Side-chain replacements in a nanobody against ribonuclease VapC

Target, ribonuclease VapC from Actinomycetes: MIALDASVLIAVLRSADPHHDAALGVFERDDEFVAHTLTLAEVLTGAVRTGQDQELVDLFTRLGIQELGRLENEALRLARLRAETPLKLPDCCVLLAAESQLAALATFDARLAATAAGRGVSVIGG

Starting nanobody: EVQLVESGGGLVQAGGSLRLSCVASGINVKSNVMAWYRQPPGNERDWVATIIADNIAYADSVKGRFTVSRDNAKNTLYLQMNSLEPEDTATYYCWDYDNNIWGQGTLVTVSS

Structure prediction before any mutation:
Amino acid sequence: MIALDASVLIAVLRSADPHHDAALGVFERDDEFVAHTLTLAEVLTGAVRTGQDQELVDLFTRLGIQELGRLENEALRLARLRAETPLKLPDCCVLLAAESQLAALATFDARLAATAAGRGVSVIGG
Amino acid sequence: EVQLVESGGGLVQAGGSLRLSCVASGINVKSNVMAWYRQPPGNERDWVATIIADNIAYADSVKGRFTVSRDNAKNTLYLQMNSLEPEDTATYYCWDYDNNIWGQGTLVTVSS
């Protein structure tokens, strides 16, 4: 199982993104994908502005990207991640998705990658 | 300019096969998120399949009968349709997510 950061989702959807080929590599893996609700909302914001929001929701479903909804004690768990790491709350959501699901974490953000690795999470993209 | 041109449609008897082609220009079929859709006469456009890298998802109605593939050298996306049924009669479209571009479609008619 792979927990997806917004950077990976954005990169795979845009052929001109400098990380596009690396993002394709994440989706070539024979694995399951999960993303936190707020991570999906971040990616969908751009699609709303361009009028492709429904198409992108459909793509997430068809790609088997599982939306990770509210977790037990989520507010406290996010607060602990925010307090214990240098991450902002959006990145804490990605890390929480990875830790709660015992998943690898896919990201192109160096701070998130380093933080996740330091906590024993396998990182893809780095 | 991005363009998608479908071809390979025609009349075929039930149980038969067709291969549709979508020739692209201005994008790279190797890497873009692309899909096949179909519009039956007088009905809404239905999703058929989506491809992202080597990950392909199919609608339940076509699983096991239809196969998406591509030829990167020809910049072409294919839809191989086997065991065709009259219900597969539709105009078939390819679509590119990044540019939100549709082809003009190719008509497939399946007779009983």

Residues are numbered sequentially along each chain, not by an antibody scheme. The site was largely helical, with the target's hydrophobic Val12, Leu13, Leu24, Leu56, Leu59 and Leu63 lying among polar residues such as Ser15, His20, Glu28, Gln52 and Arg62. The binder met it with all three CDR loops and part of its framework.

All structures and effects came from comparing computed models, and none was measured. Each mutant was built on and judged against the baseline, the best design up to that point.

1. With histidine in place of Asn32 in CDR1, the binder was predicted to bind about as tightly as before. Asparagine had only grazed target Ser15, whereas histidine lay against it and formed a hydrogen bond. The added contact brought no evident gain, and Asn32 stayed.

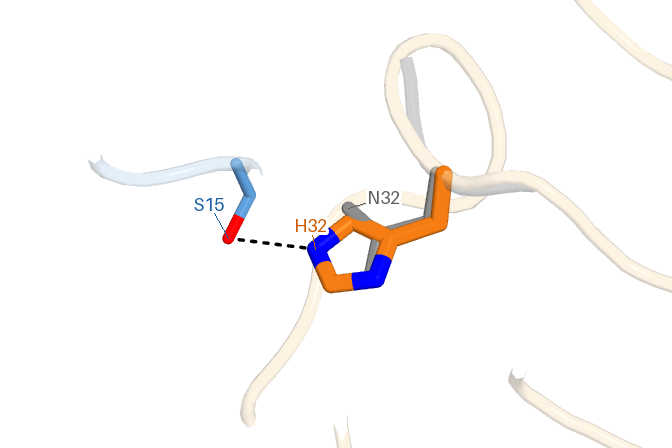
Histidine in place of Asn32 near target Ser15, with the old side chain gray, the new one orange and target residues blue. Each close-up shows one of several predicted models, with close polar atoms joined by dashes; the discussion ignores those that don't recur across predictions.

2. Asparagine in place of Asp98 in CDR3 amounted to a downgrade in predicted binding. Aspartate had hydrogen-bonded to target Ser15, including its backbone, while asparagine bonded to the backbone of target Leu13 instead. The two are similar in size, so the Ser15 loop probably preferred a charged hydrogen-bond acceptor to a neutral amide.

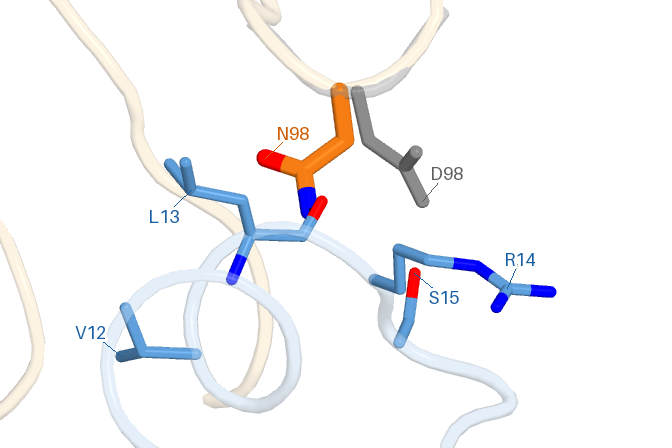
Asparagine in place of Asp98, with target Val12, Leu13, Arg14 and Ser15.

3. With tyrosine in place of Ala53 in CDR2, computed affinity fell steeply. Alanine had nestled against target Leu24 and Glu28, and the mutant could not be placed reliably on the target. There may have been too little room for a ring.

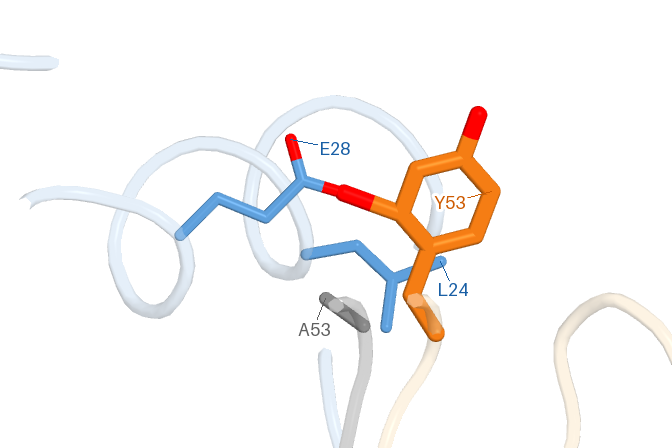
Tyrosine in place of Ala53, with target Leu24 and Glu28.

4. Glutamate in place of Asn100 in CDR3 was predicted to destabilize binding. It kept the contact with target Gln52 and added a hydrogen bond to target Thr50. Elsewhere, however, the binder's Tyr37 traded its hydrogen bond to target Arg62 for one to Asp58, its Ala57 left Arg62, and its Tyr97 lost a backbone bond to Gln52. This rearrangement may have cost more than the new contacts returned.

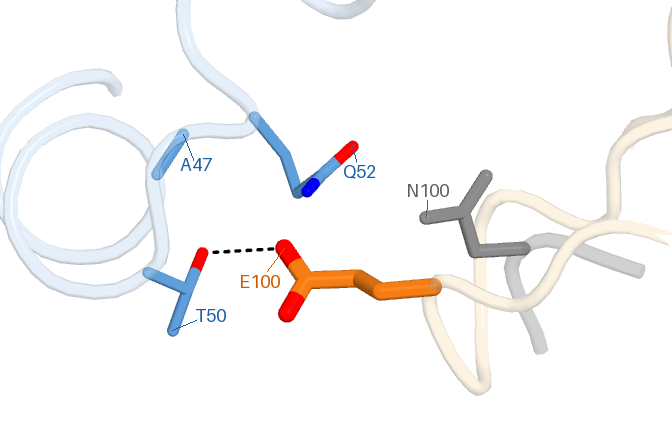
Glutamate in place of Asn100, with target Ala47, Thr50 and Gln52.

5. The mutant with threonine in place of Val33, proline in place of Ile52 and histidine in place of Tyr97 was expected to bind far less avidly than the baseline. Valine had touched target Leu59, isoleucine Val12 and Leu63, and tyrosine Leu13, Gln52, Leu56 and Leu59. No dependable complex emerged. Lost hydrophobic packing was a plausible cause, though no single replacement could be blamed.

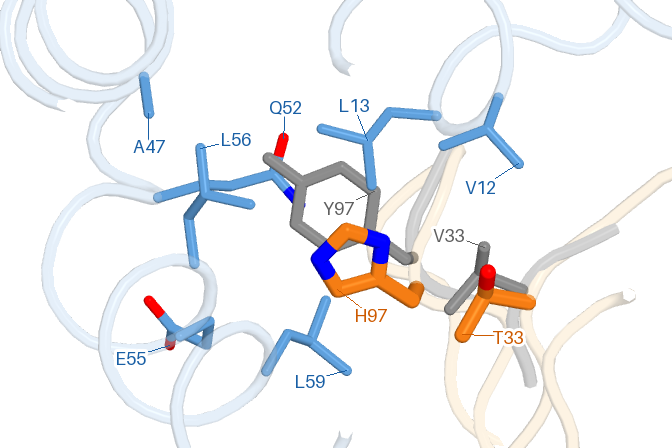
Histidine in place of Tyr97 and threonine in place of Val33, overlaid on the baseline pose, with target Val12, Leu13, Gln52, Leu56 and Leu59.

6. Bearing phenylalanine in place of Ser31, alanine in place of Thr50 and aspartate in place of Tyr97, the binder bound much less strongly in the prediction, with no trustworthy pose. Serine's backbone had bonded to target His20, and both threonine and tyrosine had rested on target Leu59. A short, charged aspartate would cover leucines poorly, but its share of the loss was unknown.

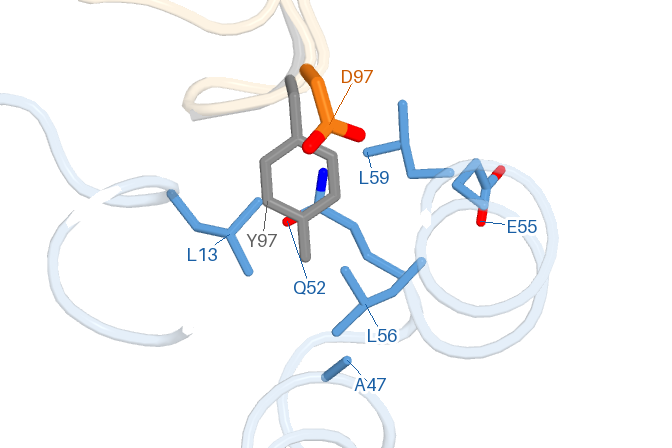
Aspartate in place of Tyr97, overlaid on the baseline pose, with target Leu13, Gln52, Glu55, Leu56 and Leu59.

7. With methionine in place of Ala53, glutamate in place of Asp54 and leucine in place of Asp98, modelled binding was far weaker and its geometry uncertain. Methionine added bulk where alanine had fitted, and glutamate kept a negative charge that had sat near target Glu28. Leucine's side chain could not hydrogen-bond to target Ser15. Any of these may have contributed.

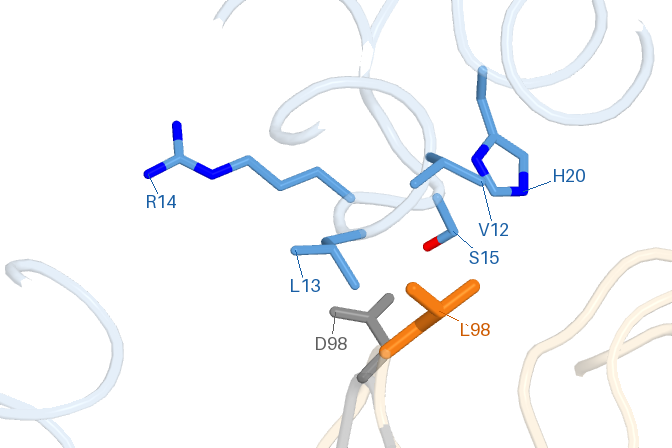
Leucine in place of Asp98, with target Val12, Leu13, Arg14, Ser15 and His20.

8. Alanine in place of Asn32, leucine in place of Tyr97 and glycine in place of Asp98 made for a large predicted downgrade. No convincing pose was found. Asn32 had made little contact, so suspicion fell more on CDR3, which gave up both the ring against the target's leucines and the carboxylate at its Ser15.

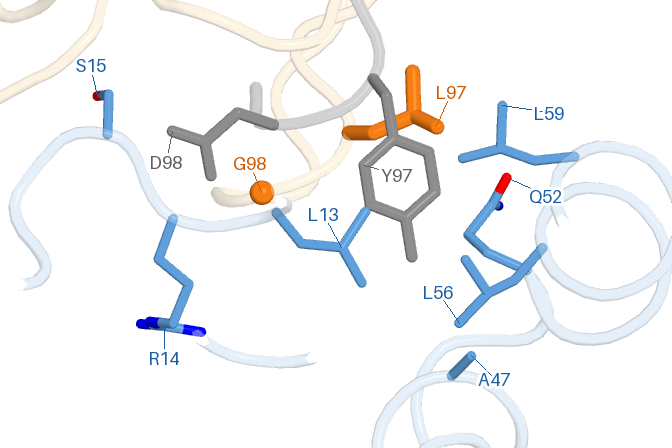
Leucine in place of Tyr97 and glycine in place of Asp98, with target Leu13, Ser15, Gln52, Leu56 and Leu59.

9. With isoleucine in place of Ser31 and glutamine in place of Ile52, predicted affinity dropped sharply, and the binder's position was unresolved. Position 31 had bonded to target His20 through its backbone, which a new side chain need not prevent. A polar amide against target Val12 and Leu63 seemed the likelier problem, although neither replacement was tested alone.

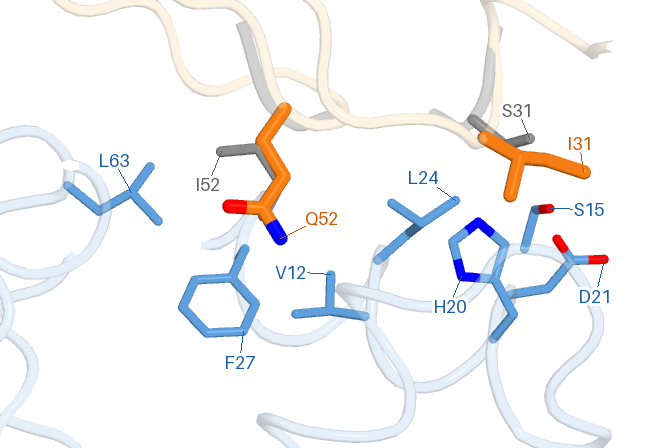
Glutamine in place of Ile52 and isoleucine in place of Ser31, overlaid on the baseline pose, with target Val12, His20, Leu24 and Leu63.

10. For glutamine in place of Asn55, serine in place of Tyr97 and isoleucine in place of Asp98, the computed verdict was strongly destabilizing. Asn55 had only brushed target Phe27 and Phe33, and without a reliable pose glutamine could not be assessed. Serine was probably too small to cover the target's leucines, and isoleucine offered its Ser15 no polar side chain.

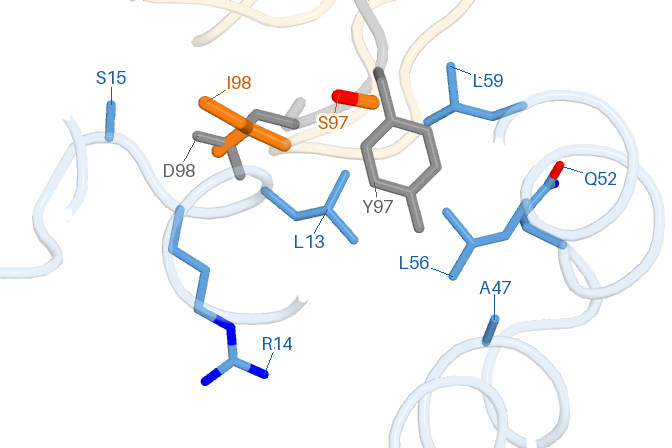
Serine in place of Tyr97 and isoleucine in place of Asp98, with target Leu13, Ser15, Gln52, Leu56 and Leu59.

11. The mutant with phenylalanine in place of Ala53, arginine in place of Tyr97 and glycine in place of Asp98 was predicted to bind far less avidly, and gave no credible complex. A ring at 53 and loss of the acid at 98 had each been unfavorable alone, so the result said little about arginine. The starting design remained the baseline.

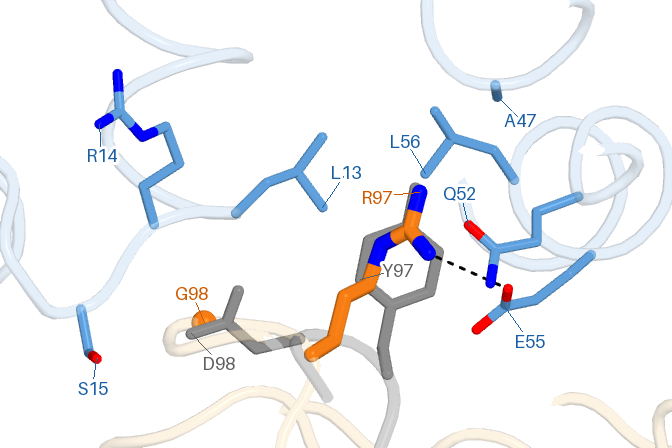
Arginine in place of Tyr97 and glycine in place of Asp98, with target Leu13, Ser15, Gln52, Glu55 and Leu56.

12. Bearing arginine in place of Ser31 and glutamate in place of Asp98, the binder was predicted to bind more strongly. Arginine kept the backbone bond to target His20, lay along that residue, bonded to the Ser15 backbone and formed a salt bridge with Asp21. Glutamate preserved aspartate's bonds to target Ser15 and added packing against Arg14 and Ser15. Both longer side chains seemed to extend existing contacts, and the pair entered the baseline together.

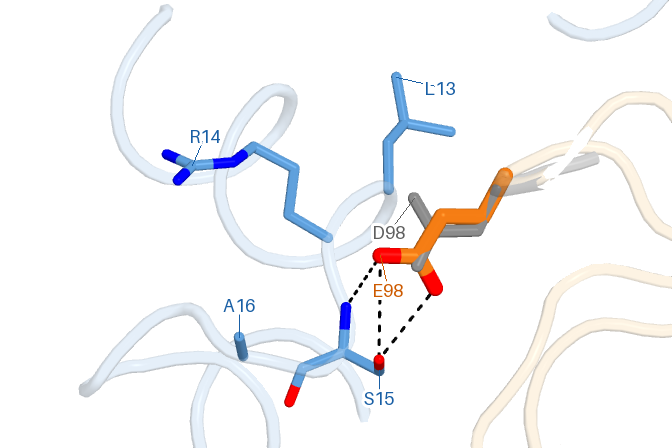
Glutamate in place of Asp98, with target Leu13, Arg14, Ser15 and Ala16.

13. With tyrosine in place of Ile52 and glutamate in place of Ala57, the binder appeared in the model to bind less tightly. Isoleucine had by then reached target Val12, Phe27 and Leu63, and tyrosine lost Val12, perhaps through a poorer fit. Glutamate, like alanine, hardly met target Arg62, so the opposite charges formed no salt bridge. The pair was dropped.

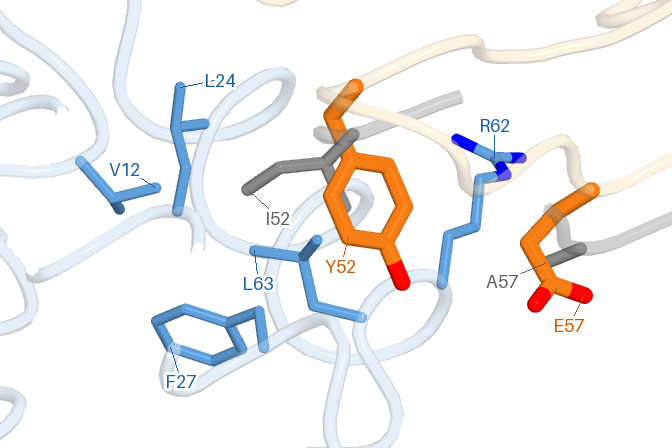
Tyrosine in place of Ile52 and glutamate in place of Ala57, with target Val12, Leu24, Phe27, Arg62 and Leu63.

14. Tyrosine in place of Lys30, lysine in place of Asp54 and glutamine in place of Asn55 counted as a predicted upgrade. Lys30 had lacked a stable contact, whereas tyrosine touched and hydrogen-bonded to target Glu28. The new lysine also lay against Glu28, presumably relieving the repulsion between two acids. Glutamine reached further than asparagine, bonding to the backbone of target Phe27 and Arg29 and packing against Phe27 and Phe33. Their contributions could not be separated, and all three were carried forward.

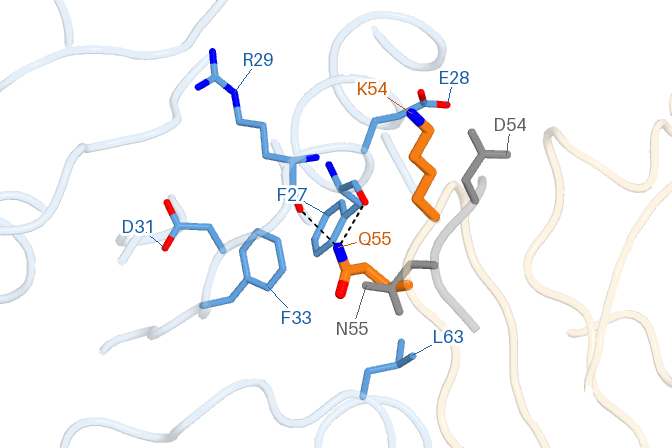
Glutamine in place of Asn55 and lysine in place of Asp54, with target Phe27, Glu28, Arg29 and Phe33.

15. With leucine in place of Ile52, computed affinity went up. Isoleucine had contacted target Val12, Leu24 and Leu63 in this baseline, and leucine exchanged Leu24 for Phe27. The two are isomers, so the gain probably came from shape, with the branch one carbon further from the backbone. The binder's Tyr30 no longer packed against target Glu28, but leucine was kept.

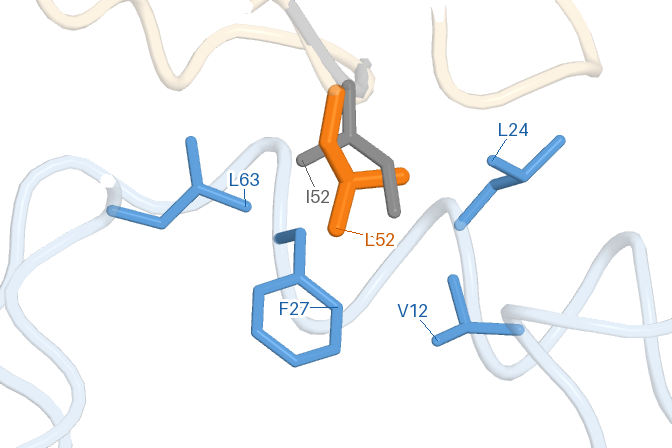
Leucine in place of Ile52, with target Val12, Leu24, Phe27 and Leu63.

16. Phenylalanine in place of both Tyr30 and Leu52 was modelled as destabilizing. Either ring at 30 only skimmed target Leu24. The ring at 52 kept leucine's contacts and added Leu24, but the binder's Gln55 lost its packing on target Phe27 and its bond to Arg29, and its Ala57 left target Leu63. Extra bulk may have displaced the rest of CDR2, and the baseline stood.

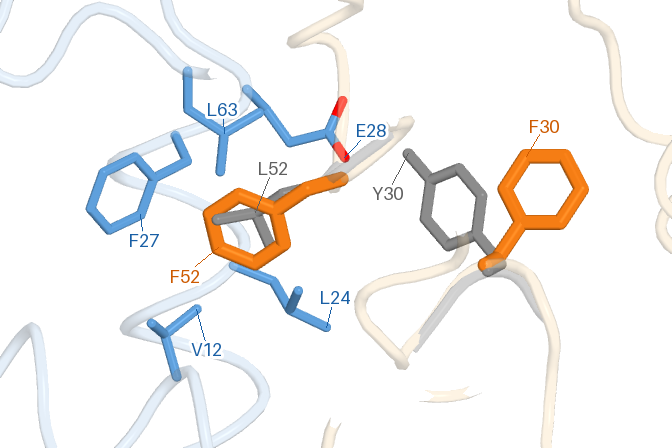
Phenylalanine in place of Leu52 and Tyr30, with target Val12, Leu24, Phe27, Glu28 and Leu63.

17. The mutant with threonine in place of Arg31 and arginine in place of both Gln55 and Tyr97 was expected to bind about as well as the baseline. Threonine stayed on target His20 and Leu24 but lost the bonds to Ser15 and Asp21. Arg55 added hydrogen bonds to the backbone of target Asp31 and Leu63. Arg97 gave up most of tyrosine's contacts, yet still covered target Leu59 and formed a salt bridge with Glu55. Gains and losses may have cancelled, and the mutant was not adopted.

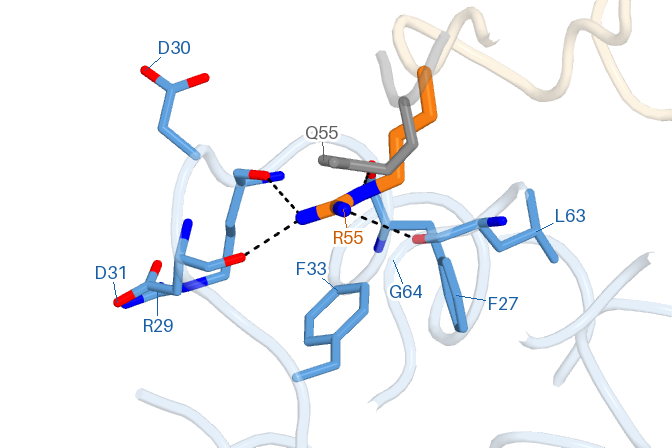
Arginine in place of Gln55, with target Phe27, Arg29, Asp31, Phe33 and Leu63.

The best design was mutant 15, carrying Tyr30, Arg31, Leu52, Lys54, Gln55 and Glu98. It had a confidently modelled interface and was predicted to bind far better than the start.

Final nanobody: EVQLVESGGGLVQAGGSLRLSCVASGINVYRNVMAWYRQPPGNERDWVATILAKQIAYADSVKGRFTVSRDNAKNTLYLQMNSLEPEDTATYYCWDYENNIWGQGTLVTVSS

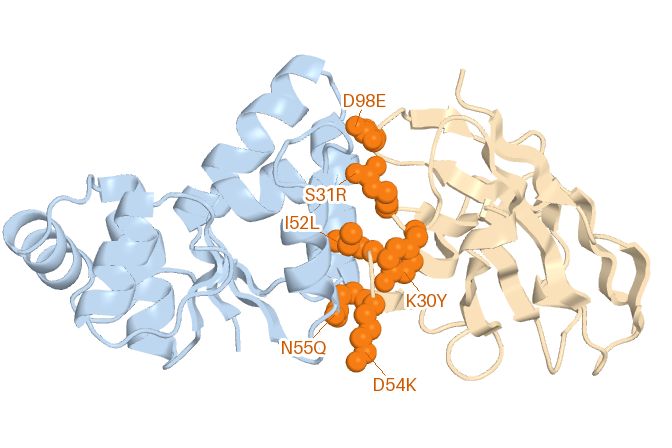
The final complex, with the target pale blue, the binder pale orange and side chains that differ from the start as orange spheres.

Against this target, the predictions favored a hydrophobic center with long polar side chains around it. At binder position 52, leucine best suited target Val12, Phe27 and Leu63, with a small alanine beside it at 53. Tyr97 covered the target's leucines, though arginine was tolerated there alongside other replacements. The binder's Val33 rested on target Leu59, and its framework Tyr37 and Trp47 held target Arg62.

Around that center, the predictions favored an acid at 98 for the target's Ser15 loop. The improved combinations also placed arginine at 31 near target Asp21, lysine at 54 beside target Glu28, and a long hydrogen-bond donor at 55 for the backbone of target Phe27 and Arg29. The models argued against bulk at 53, uncharged residues at 98 and glutamate at 100. Within combined mutants, they also disfavored rings or polar groups at 52 and smaller side chains at 97.